# Editing an antibody against a Cetobacterium glutaredoxin

The surface this antibody covered was a stretch of exposed loops and neighbouring helices, mixing hydrophobic patches, charged side chains and open backbone. It belonged to a glutaredoxin family protein from Cetobacterium, possibly one domain of it. All structures and binding effects here were computed, not measured, and may be mistaken.

The target: MKIILFTLPTCKYCIPAKELLNDRKDIKIINLESHEELAIKYGIRSVPTLIEERCNEFKSYVGLDQIQEFIKKNTYSKPCCKDN

The starting Fv: VH: QVQLQQPGADLVRPGVSVKLSCKASGYTFTSYEMNWVKQRPGQGLEWIGMINASDGSTRLSQKFKDKATLTVDKSSSTAYMQLSSPTSEDSAVYYCARFNFLRPGEGYWGQGTLVTVSA VL: DIVLTQSPASLTVSLGQRATISCRASKSFIYVDPVELEWYQQKPGQPPKLLIYRVSNLASGIPARFSGSGSRTDFTLTINPVEADDVATYYCQQGVQYPLTFGGGTKLEIK

Predicted structure:
Amino acid sequence: MKIILFTLPTCKYCIPAKELLNDRKDIKIINLESHEELAIKYGIRSVPTLIEERCNEFKSYVGLDQIQEFIKKNTYSKPCCKDN
Amino acid sequence: QVQLQQPGADLVRPGVSVKLSCKASGYTFTSYEMNWVKQRPGQGLEWIGMINASDGSTRLSQKFKDKATLTVDKSSSTAYMQLSSPTSEDSAVYYCARFNFLRPGEGYWGQGTLVTVSA
Amino acid sequence: DIVLTQSPASLTVSLGQRATISCRASKSFIYVDPVELEWYQQKPGQPPKLLIYRVSNLASGIPARFSGSGSRTDFTLTINPVEADDVATYYCQQGVQYPLTFGGGTKLEIK
């Protein structure tokens, strides 16, 4: 399972989202600027959005409020689908 | 200029699957998603789903999960939606539409295909 | 799913008057950027036509008498002044997250 935070440079809630997750080394942060293909692939329509990717299935946490709900779950990334 | 071409009408027998087409021109087809929208006569708009024209992956609304199948043909820049086991509830205008989160203010729609499921 | 509730379902105004159409979301859009809340105009036999994108931005070729506003759960399309060409049904749409959803529509008529 991969955990990805999608952001944009001008996004006012992206800085707080990064701060909420700054102790998480297992979360990859991707700037969507010039990465339209990633926005389409992961269904990103607003930022910040956190994606849990499990075996090509996505769960989305859209906006700072849903990202806080993700944190309450205390979920961490780990290898997926190659060992299935 | 972006154009989405749809046939104007399709007469469909109950239970016989129908495949609707949406031919895109004026842009790089594989760089965008294609959306499908249903509108019954005199009714509002319902989002059916979308397909990523690059890899063929889809997102479908739960209502249409077992009704609609979305595909693309990259070589002809054409998106398809297949309606399985059509009933009178499927009689509607079906639109294809292109949106892009990173390119705001762009809303391109086909003219719609009127599907009529005969009794 | 995010439910969009439009009001009124139909609206009759005089030429030159202001028309105001409301769209209320079942979820607040306060922690996202951008807020993908769009307004469409649809005339019989035609596809929807984009009027307003991201709450308040005019789409290309749309006259300035159309405007959008709102935040959180409450969004408004304003037509001022109303002209004869504005007889249509108007829909709001959210594109903040999947599934994409539309409001139920508001039919504008001129008396």

Antibody residues carry HC or LC, for heavy or light chain, and are numbered sequentially along each chain. Unlabelled residues are the target's. Each mutant was built on and compared with the template, the best design so far.

## HC Arg52, HC Tyr101 and LC Asp36

We begin with arginine in place of HC Asn52 (CDR-H2), tyrosine in place of HC Phe101 (CDR-H3) and aspartate in place of LC Glu36 (CDR-L1). The asparagine had rested on Ile40, the phenylalanine on Ile44, Arg45 and Ser46, and the glutamate had grazed Arg45.

The mutant was predicted to bind worse. It had no reliable pose, so contacts could not explain why.

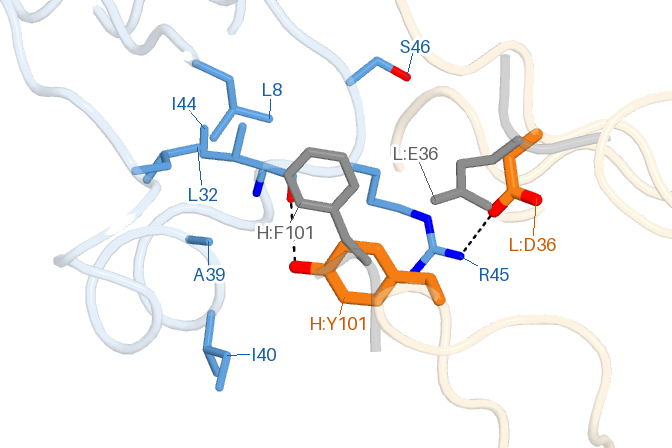
Tyrosine at HC 101 and aspartate at LC 36 near Ile44, Arg45 and Ser46, with old side chains gray, new ones orange and target residues blue. Throughout, dashed lines are the polar contacts of just the one model drawn; the text counts only contacts that most of the models share.

## HC Lys103, LC Asp36 and LC Gly97

Next came lysine in place of HC Arg103 (CDR-H3), which had salt-bridged Glu36, aspartate again in place of LC Glu36, and glycine in place of LC Gln97 (CDR-L3), which had touched Val62.

The combination was predicted to be beneficial and became the template. Neither lysine nor glycine held a steady contact, but the aspartate salt-bridged Arg45, and HC Phe101 reached Leu8 and Leu32. Either gain might have helped; no edit could be credited alone.

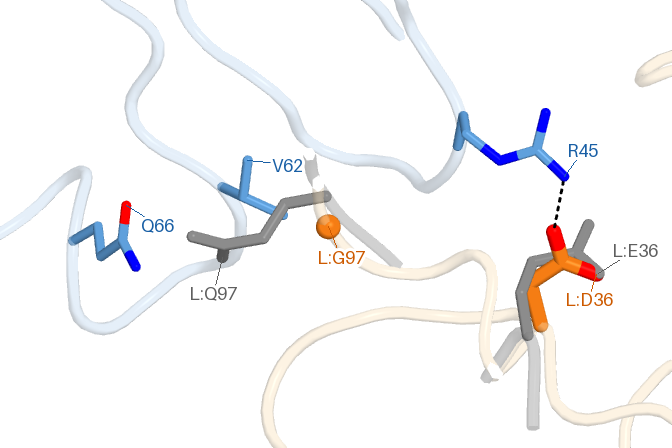
Aspartate at LC 36 and glycine at LC 97, with Arg45, Val62 and Gln66.

## LC Pro35

This mutant had proline in place of LC Val35, a CDR-L1 residue without steady target contact.

The edit was predicted to be deleterious. Proline made no steady contact either, yet CDR-H3 contacts rearranged, with HC Phe101 losing Leu32. Proline's constrained backbone may have acted indirectly.

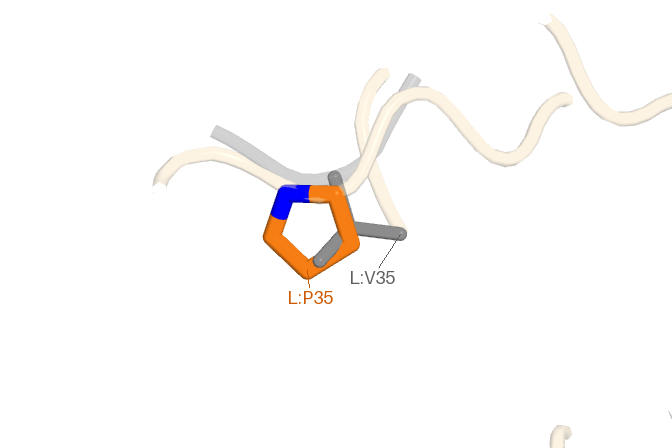
Proline at LC 35, with no target residue close enough to draw.

## HC Ser56, Lys58 and Tyr101

Here serine stood in place of HC Gly56 and lysine in place of HC Thr58, both CDR-H2 positions without steady contacts. Tyrosine stood in place of HC Phe101, which had lain against Leu8, Leu32, Ala39, Ile44 and Arg45.

Binding was predicted to be worse. The pose shifted, the backbone of HC Lys58 bonded to Asn56 and Phe58, and the tyrosine kept only Arg45. Its hydroxyl may have suited the hydrophobic patch poorly.

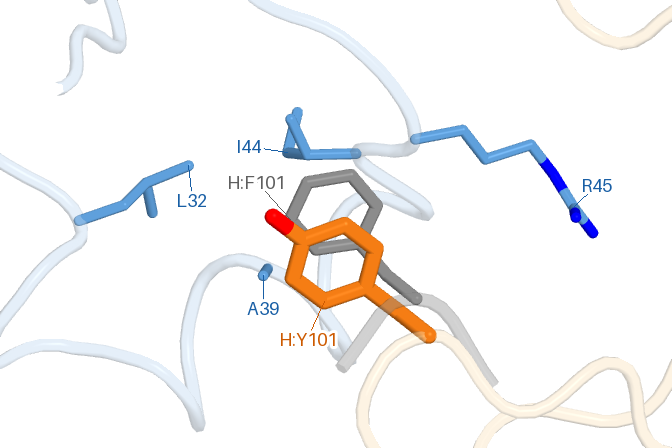
Tyrosine at HC 101 with Leu32, Ala39, Ile44 and Arg45, the old binder laid onto the new pose.

## HC Arg100, LC Pro32 and LC Asn98

Arginine went in place of HC Asn100 (CDR-H3), which had brushed Glu36. Proline went in place of LC Val32 (CDR-L1), a neighbour of Ser46 and Val62, and asparagine in place of LC Tyr98 (CDR-L3), which had covered Gly43 and Arg45.

These edits were predicted to be deleterious. In a shifted pose, proline retained Val62, while arginine and asparagine found no steady partner. Losing the aromatic ring against Arg45 was one plausible cost.

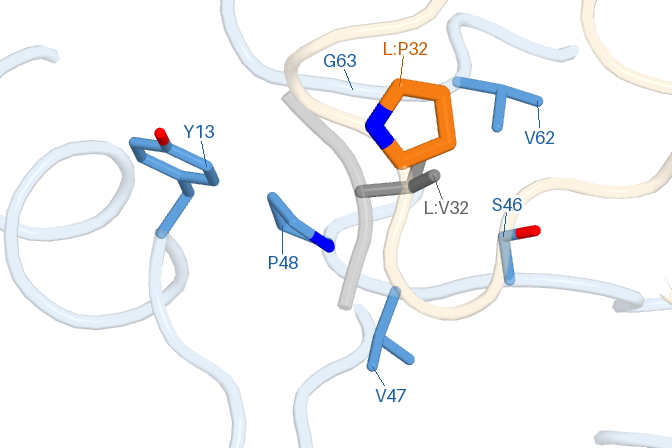
Proline at LC 32 near Ser46, Val47 and Val62.

## HC Ala57, Lys58 and Ser100

Now take alanine in place of HC Ser57 and lysine in place of HC Thr58, where CDR-H2 had no steady contact, plus serine in place of HC Asn100, at the edge of Glu36.

This mutant was predicted to bind better, and all three edits were carried forward. Alanine and lysine stayed clear of the target, while serine hydrogen-bonded to Glu36 and the LC Pro34 backbone bonded to Ser46. A small hydroxyl donor plausibly suited the carboxylate, though it was never tested alone.

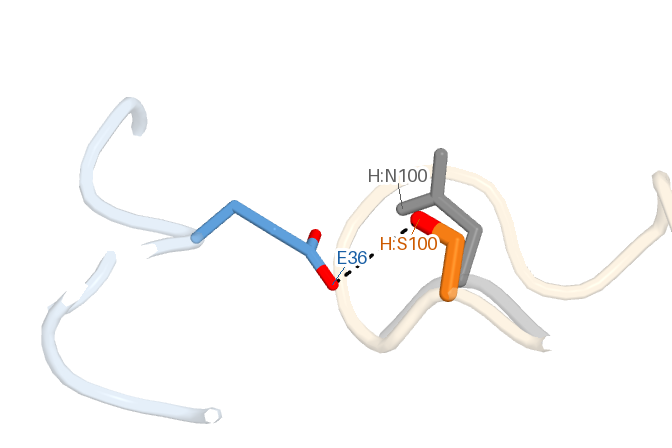
Serine at HC 100 beside Glu36.

## HC Leu52, HC Gln102 and LC Leu31

Leucine was put in place of HC Asn52, beside Ile40, and glutamine in place of HC Leu102 (CDR-H3), which had touched Ser34, His35 and Glu36. Leucine also went in place of LC Tyr31 (CDR-L1), which had spanned Tyr13, Gly63, Leu64 and Asp65.

The set was predicted to be strongly deleterious. No dependable pose emerged, and with several contact sites altered together, the cause stayed open.

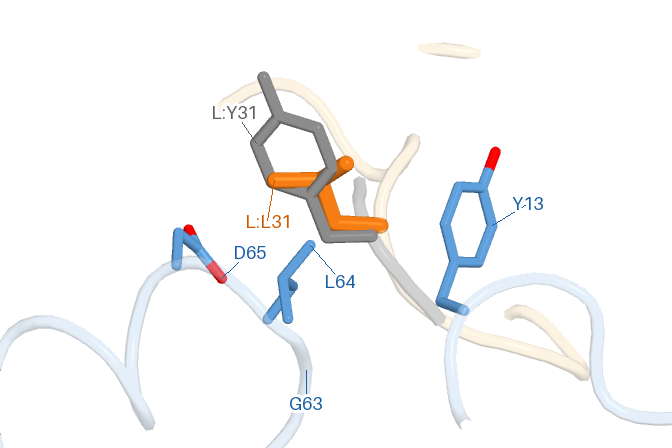
Leucine at LC 31, with Tyr13, Gly63, Leu64 and Asp65.

## HC Arg31, Tyr59 and Tyr99

This mutant carried arginine in place of HC Ser31 (CDR-H1), tyrosine in place of HC Arg59 (CDR-H2) and tyrosine in place of HC Phe99 (CDR-H3). The serine had skimmed Glu36 and Ile40, the old arginine had hydrogen-bonded to the Tyr42 backbone, and the phenylalanine had just reached Arg45.

It was predicted to bind far worse. HC Arg31 salt-bridged Glu36 and HC Tyr99 met Arg45, but HC Tyr59 held nothing steadily. HC Tyr32 and HC Ser100 both lost Glu36, so the new salt bridge may have displaced better partners.

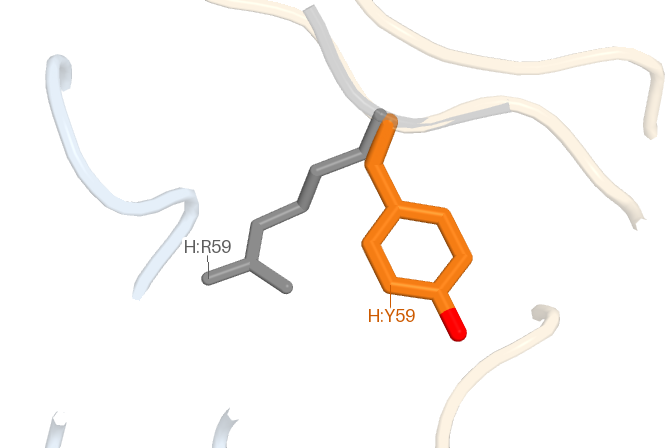
Tyrosine at HC 59, the old binder laid onto the new pose, with no target residue close enough to draw.

## HC Lys59, LC Leu31 and LC His98

Consider lysine in place of HC Arg59, the partner of Tyr42; leucine in place of LC Tyr31, over Tyr13 and Leu64; and histidine in place of LC Tyr98, over Gly43 and Arg45.

Much worse binding was predicted, with no trustworthy pose. Giving up both broad tyrosine rings may have cost too much packing.

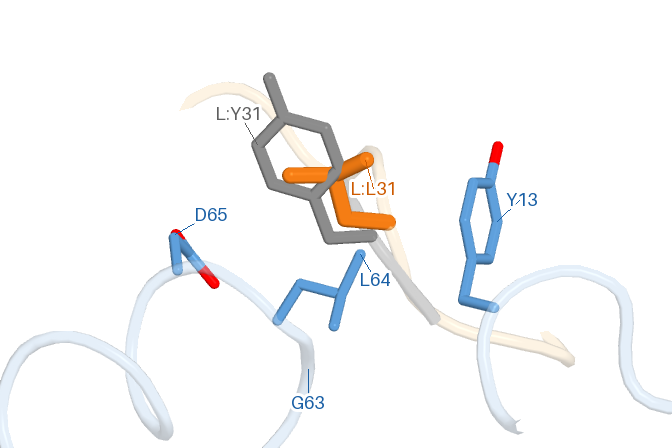
Leucine at LC 31 beside Tyr13, Leu64 and Asp65.

## HC Arg52

Arginine in place of HC Asn52, the neighbour of Ile40, now appeared by itself.

It was predicted to be strongly deleterious. The arginine left Ile40, lay along Lys41 and Tyr42 and salt-bridged Glu53, while HC Glu33 also lost Ile40. The long side chain apparently found its charge partner at the expense of existing packing.

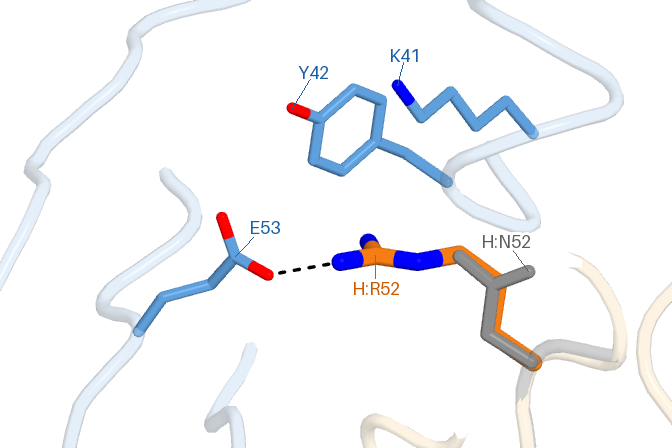
Arginine at HC 52 with Lys41, Tyr42 and Glu53, the old binder laid onto the new pose.

## LC Trp31, Ser34 and Ile36

Within CDR-L1, tryptophan went in place of LC Tyr31, serine in place of LC Pro34 and isoleucine in place of LC Asp36. The old residues had respectively covered Tyr13 and Leu64, made a backbone hydrogen bond to Ser46, and salt-bridged Arg45.

The mutant was predicted to bind much worse, and its pose was unresolved. Added bulk and the loss of a rigid proline might have distorted the loop.

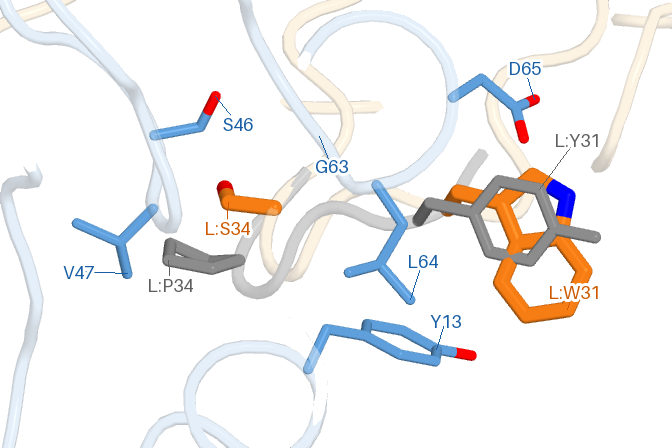
Tryptophan at LC 31 and serine at LC 34, with Tyr13, Ser46 and Leu64.

## LC Ser36

The sole edit here was serine in place of LC Asp36, which had packed against Arg45 and salt-bridged it.

Serine was predicted to be beneficial and entered the template. It only brushed Arg45. HC Phe101 traded Leu32 and Ala39 for Ser46 and Val47, and HC Leu102 regained Leu8. With HC Glu33 available to pair with Arg45, a second carboxylate was perhaps unnecessary, and a small neutral residue may have let CDR-H3 settle better.

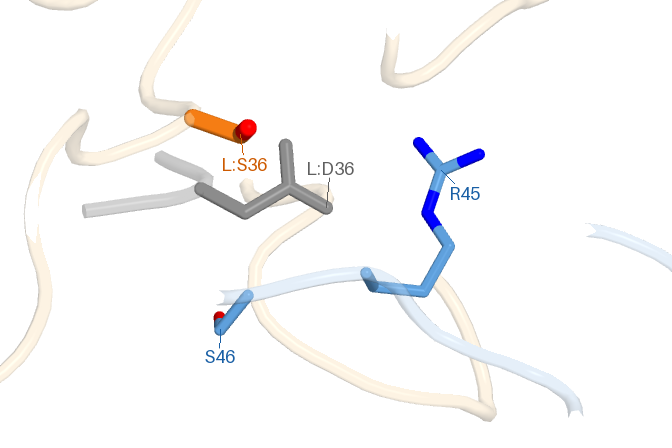
Serine at LC 36 near Arg45 and Ser46.

## HC Ser56, HC Tyr101 and LC Asp36

Serine then stood in place of the non-contacting HC Gly56, and tyrosine in place of HC Phe101, which had touched Leu8 and Ile44 through Val47. Aspartate stood in place of LC Ser36, on the fringe of Arg45.

Together they were predicted to be strongly deleterious. The serine grazed Asn56 and the aspartate restored its salt bridge, but the tyrosine again kept only Arg45. Lost hydrophobic packing probably contributed, as did undoing the previous edit.

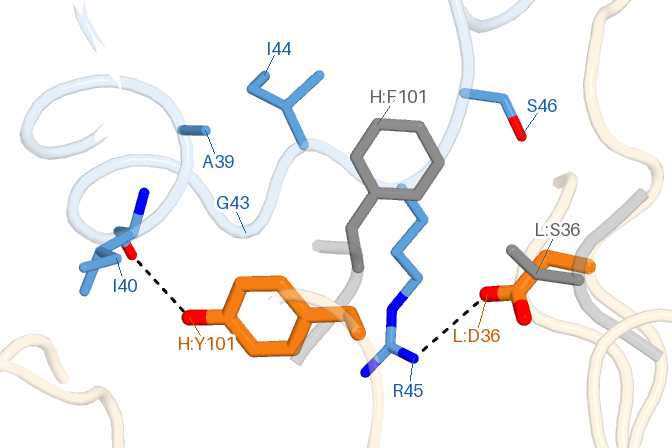
Tyrosine at HC 101 and aspartate at LC 36 with Ile44, Arg45 and Ser46, the old binder laid onto the new pose.

## HC Asn33, HC Tyr101 and LC Asp36

Asparagine went in place of HC Glu33 (CDR-H1), which had touched Ile40 and salt-bridged Arg45. With it came tyrosine in place of HC Phe101, against Leu8 and Ile44, and aspartate in place of LC Ser36, near Arg45.

The prediction was for far worse binding. The pose moved, asparagine bonded to the Ile40 backbone, and tyrosine lay on Ile40, Gly43 and Arg45. The aspartate paired with Arg45 but seemingly could not substitute for HC Glu33.

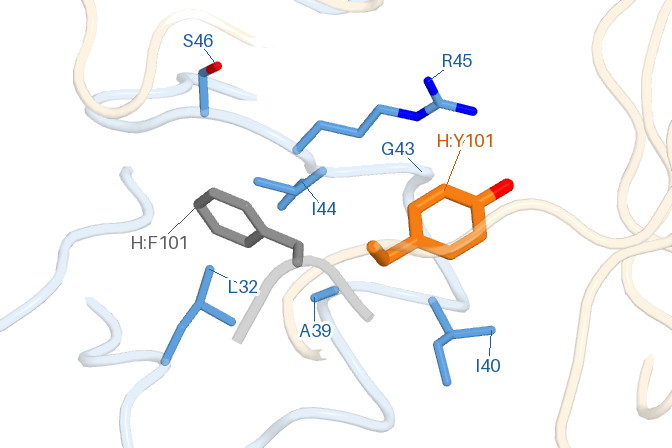
Tyrosine at HC 101 with Ile40, Gly43, Ile44 and Arg45.

## HC Asn33, HC Ser56 and LC Asp36

This mutant combined asparagine in place of HC Glu33, the charge partner of Arg45, with serine in place of the non-contacting HC Gly56 and aspartate in place of LC Ser36, beside Arg45.

It too was predicted to bind far worse. The serine held no contact, asparagine and aspartate bonded as before, and the pose shifted, pulling HC Ser100 off Glu36. Since HC Phe101 was retained, the shift did not require tyrosine there; losing HC Glu33 was a plausible cause.

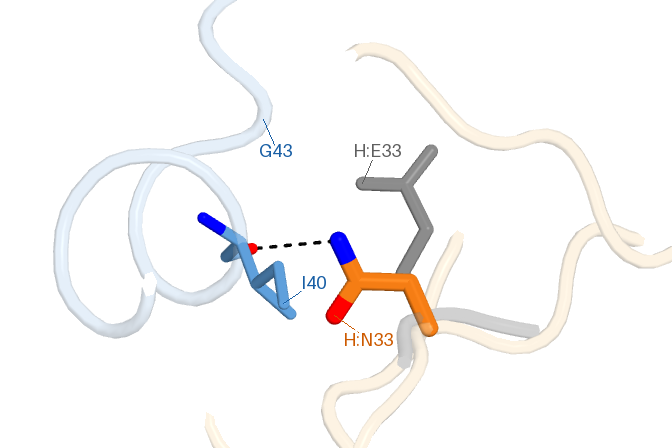
Asparagine at HC 33 with Ile40 and Gly43, the old binder laid onto the new pose.

## What this target wanted

The best design was the last template: VH: QVQLQQPGADLVRPGVSVKLSCKASGYTFTSYEMNWVKQRPGQGLEWIGMINASDGAKRLSQKFKDKATLTVDKSSSTAYMQLSSPTSEDSAVYYCARFSFLKPGEGYWGQGTLVTVSA VL: DIVLTQSPASLTVSLGQRATISCRASKSFIYVDPVSLEWYQQKPGQPPKLLIYRVSNLASGIPARFSGSGSRTDFTLTINPVEADDVATYYCQQGVGYPLTFGGGTKLEIK

It carried HC Ala57, Lys58, Ser100 and Lys103 with LC Ser36 and Gly97. It was predicted to bind far better than the start, with a confidently modelled interface.

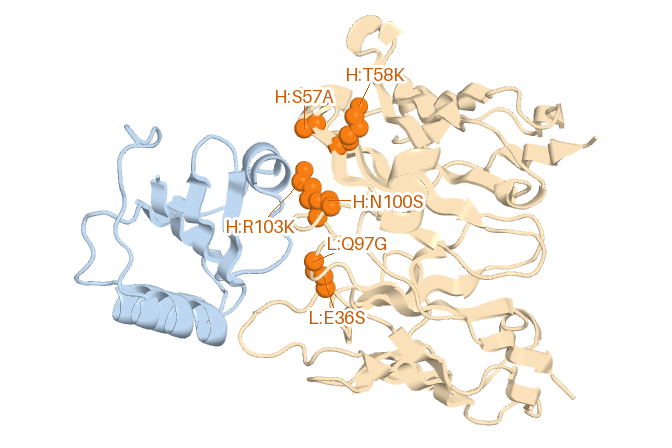
The final complex, target pale blue and binder pale orange, with side chains that differ from the start as orange spheres.

Around Arg45, the predictions favored an acid at HC 33, tyrosine at LC 98 and a small neutral residue at LC 36. They favored hydrophobic HC Phe101 and Leu102 against Leu8, a small hydrogen-bond donor at HC 100 for Glu36, and compact HC Asn52 beside Ile40. LC Tyr31 covered Tyr13 and Leu64, while the backbones of LC Asp33, Gly95 and Val96 bonded to Val47, Arg45 and Ser46. Most of these preferences were inferred from combined edits.

Single edits argued against arginine at HC 52, proline at LC 35 and aspartate rather than serine at LC 36. Tyrosine at HC 101 and replacements of HC Glu33 or LC Tyr31 fared poorly whenever tried, though never alone. Above all, the predictions favored preserving close packing over adding a salt bridge that disturbed it.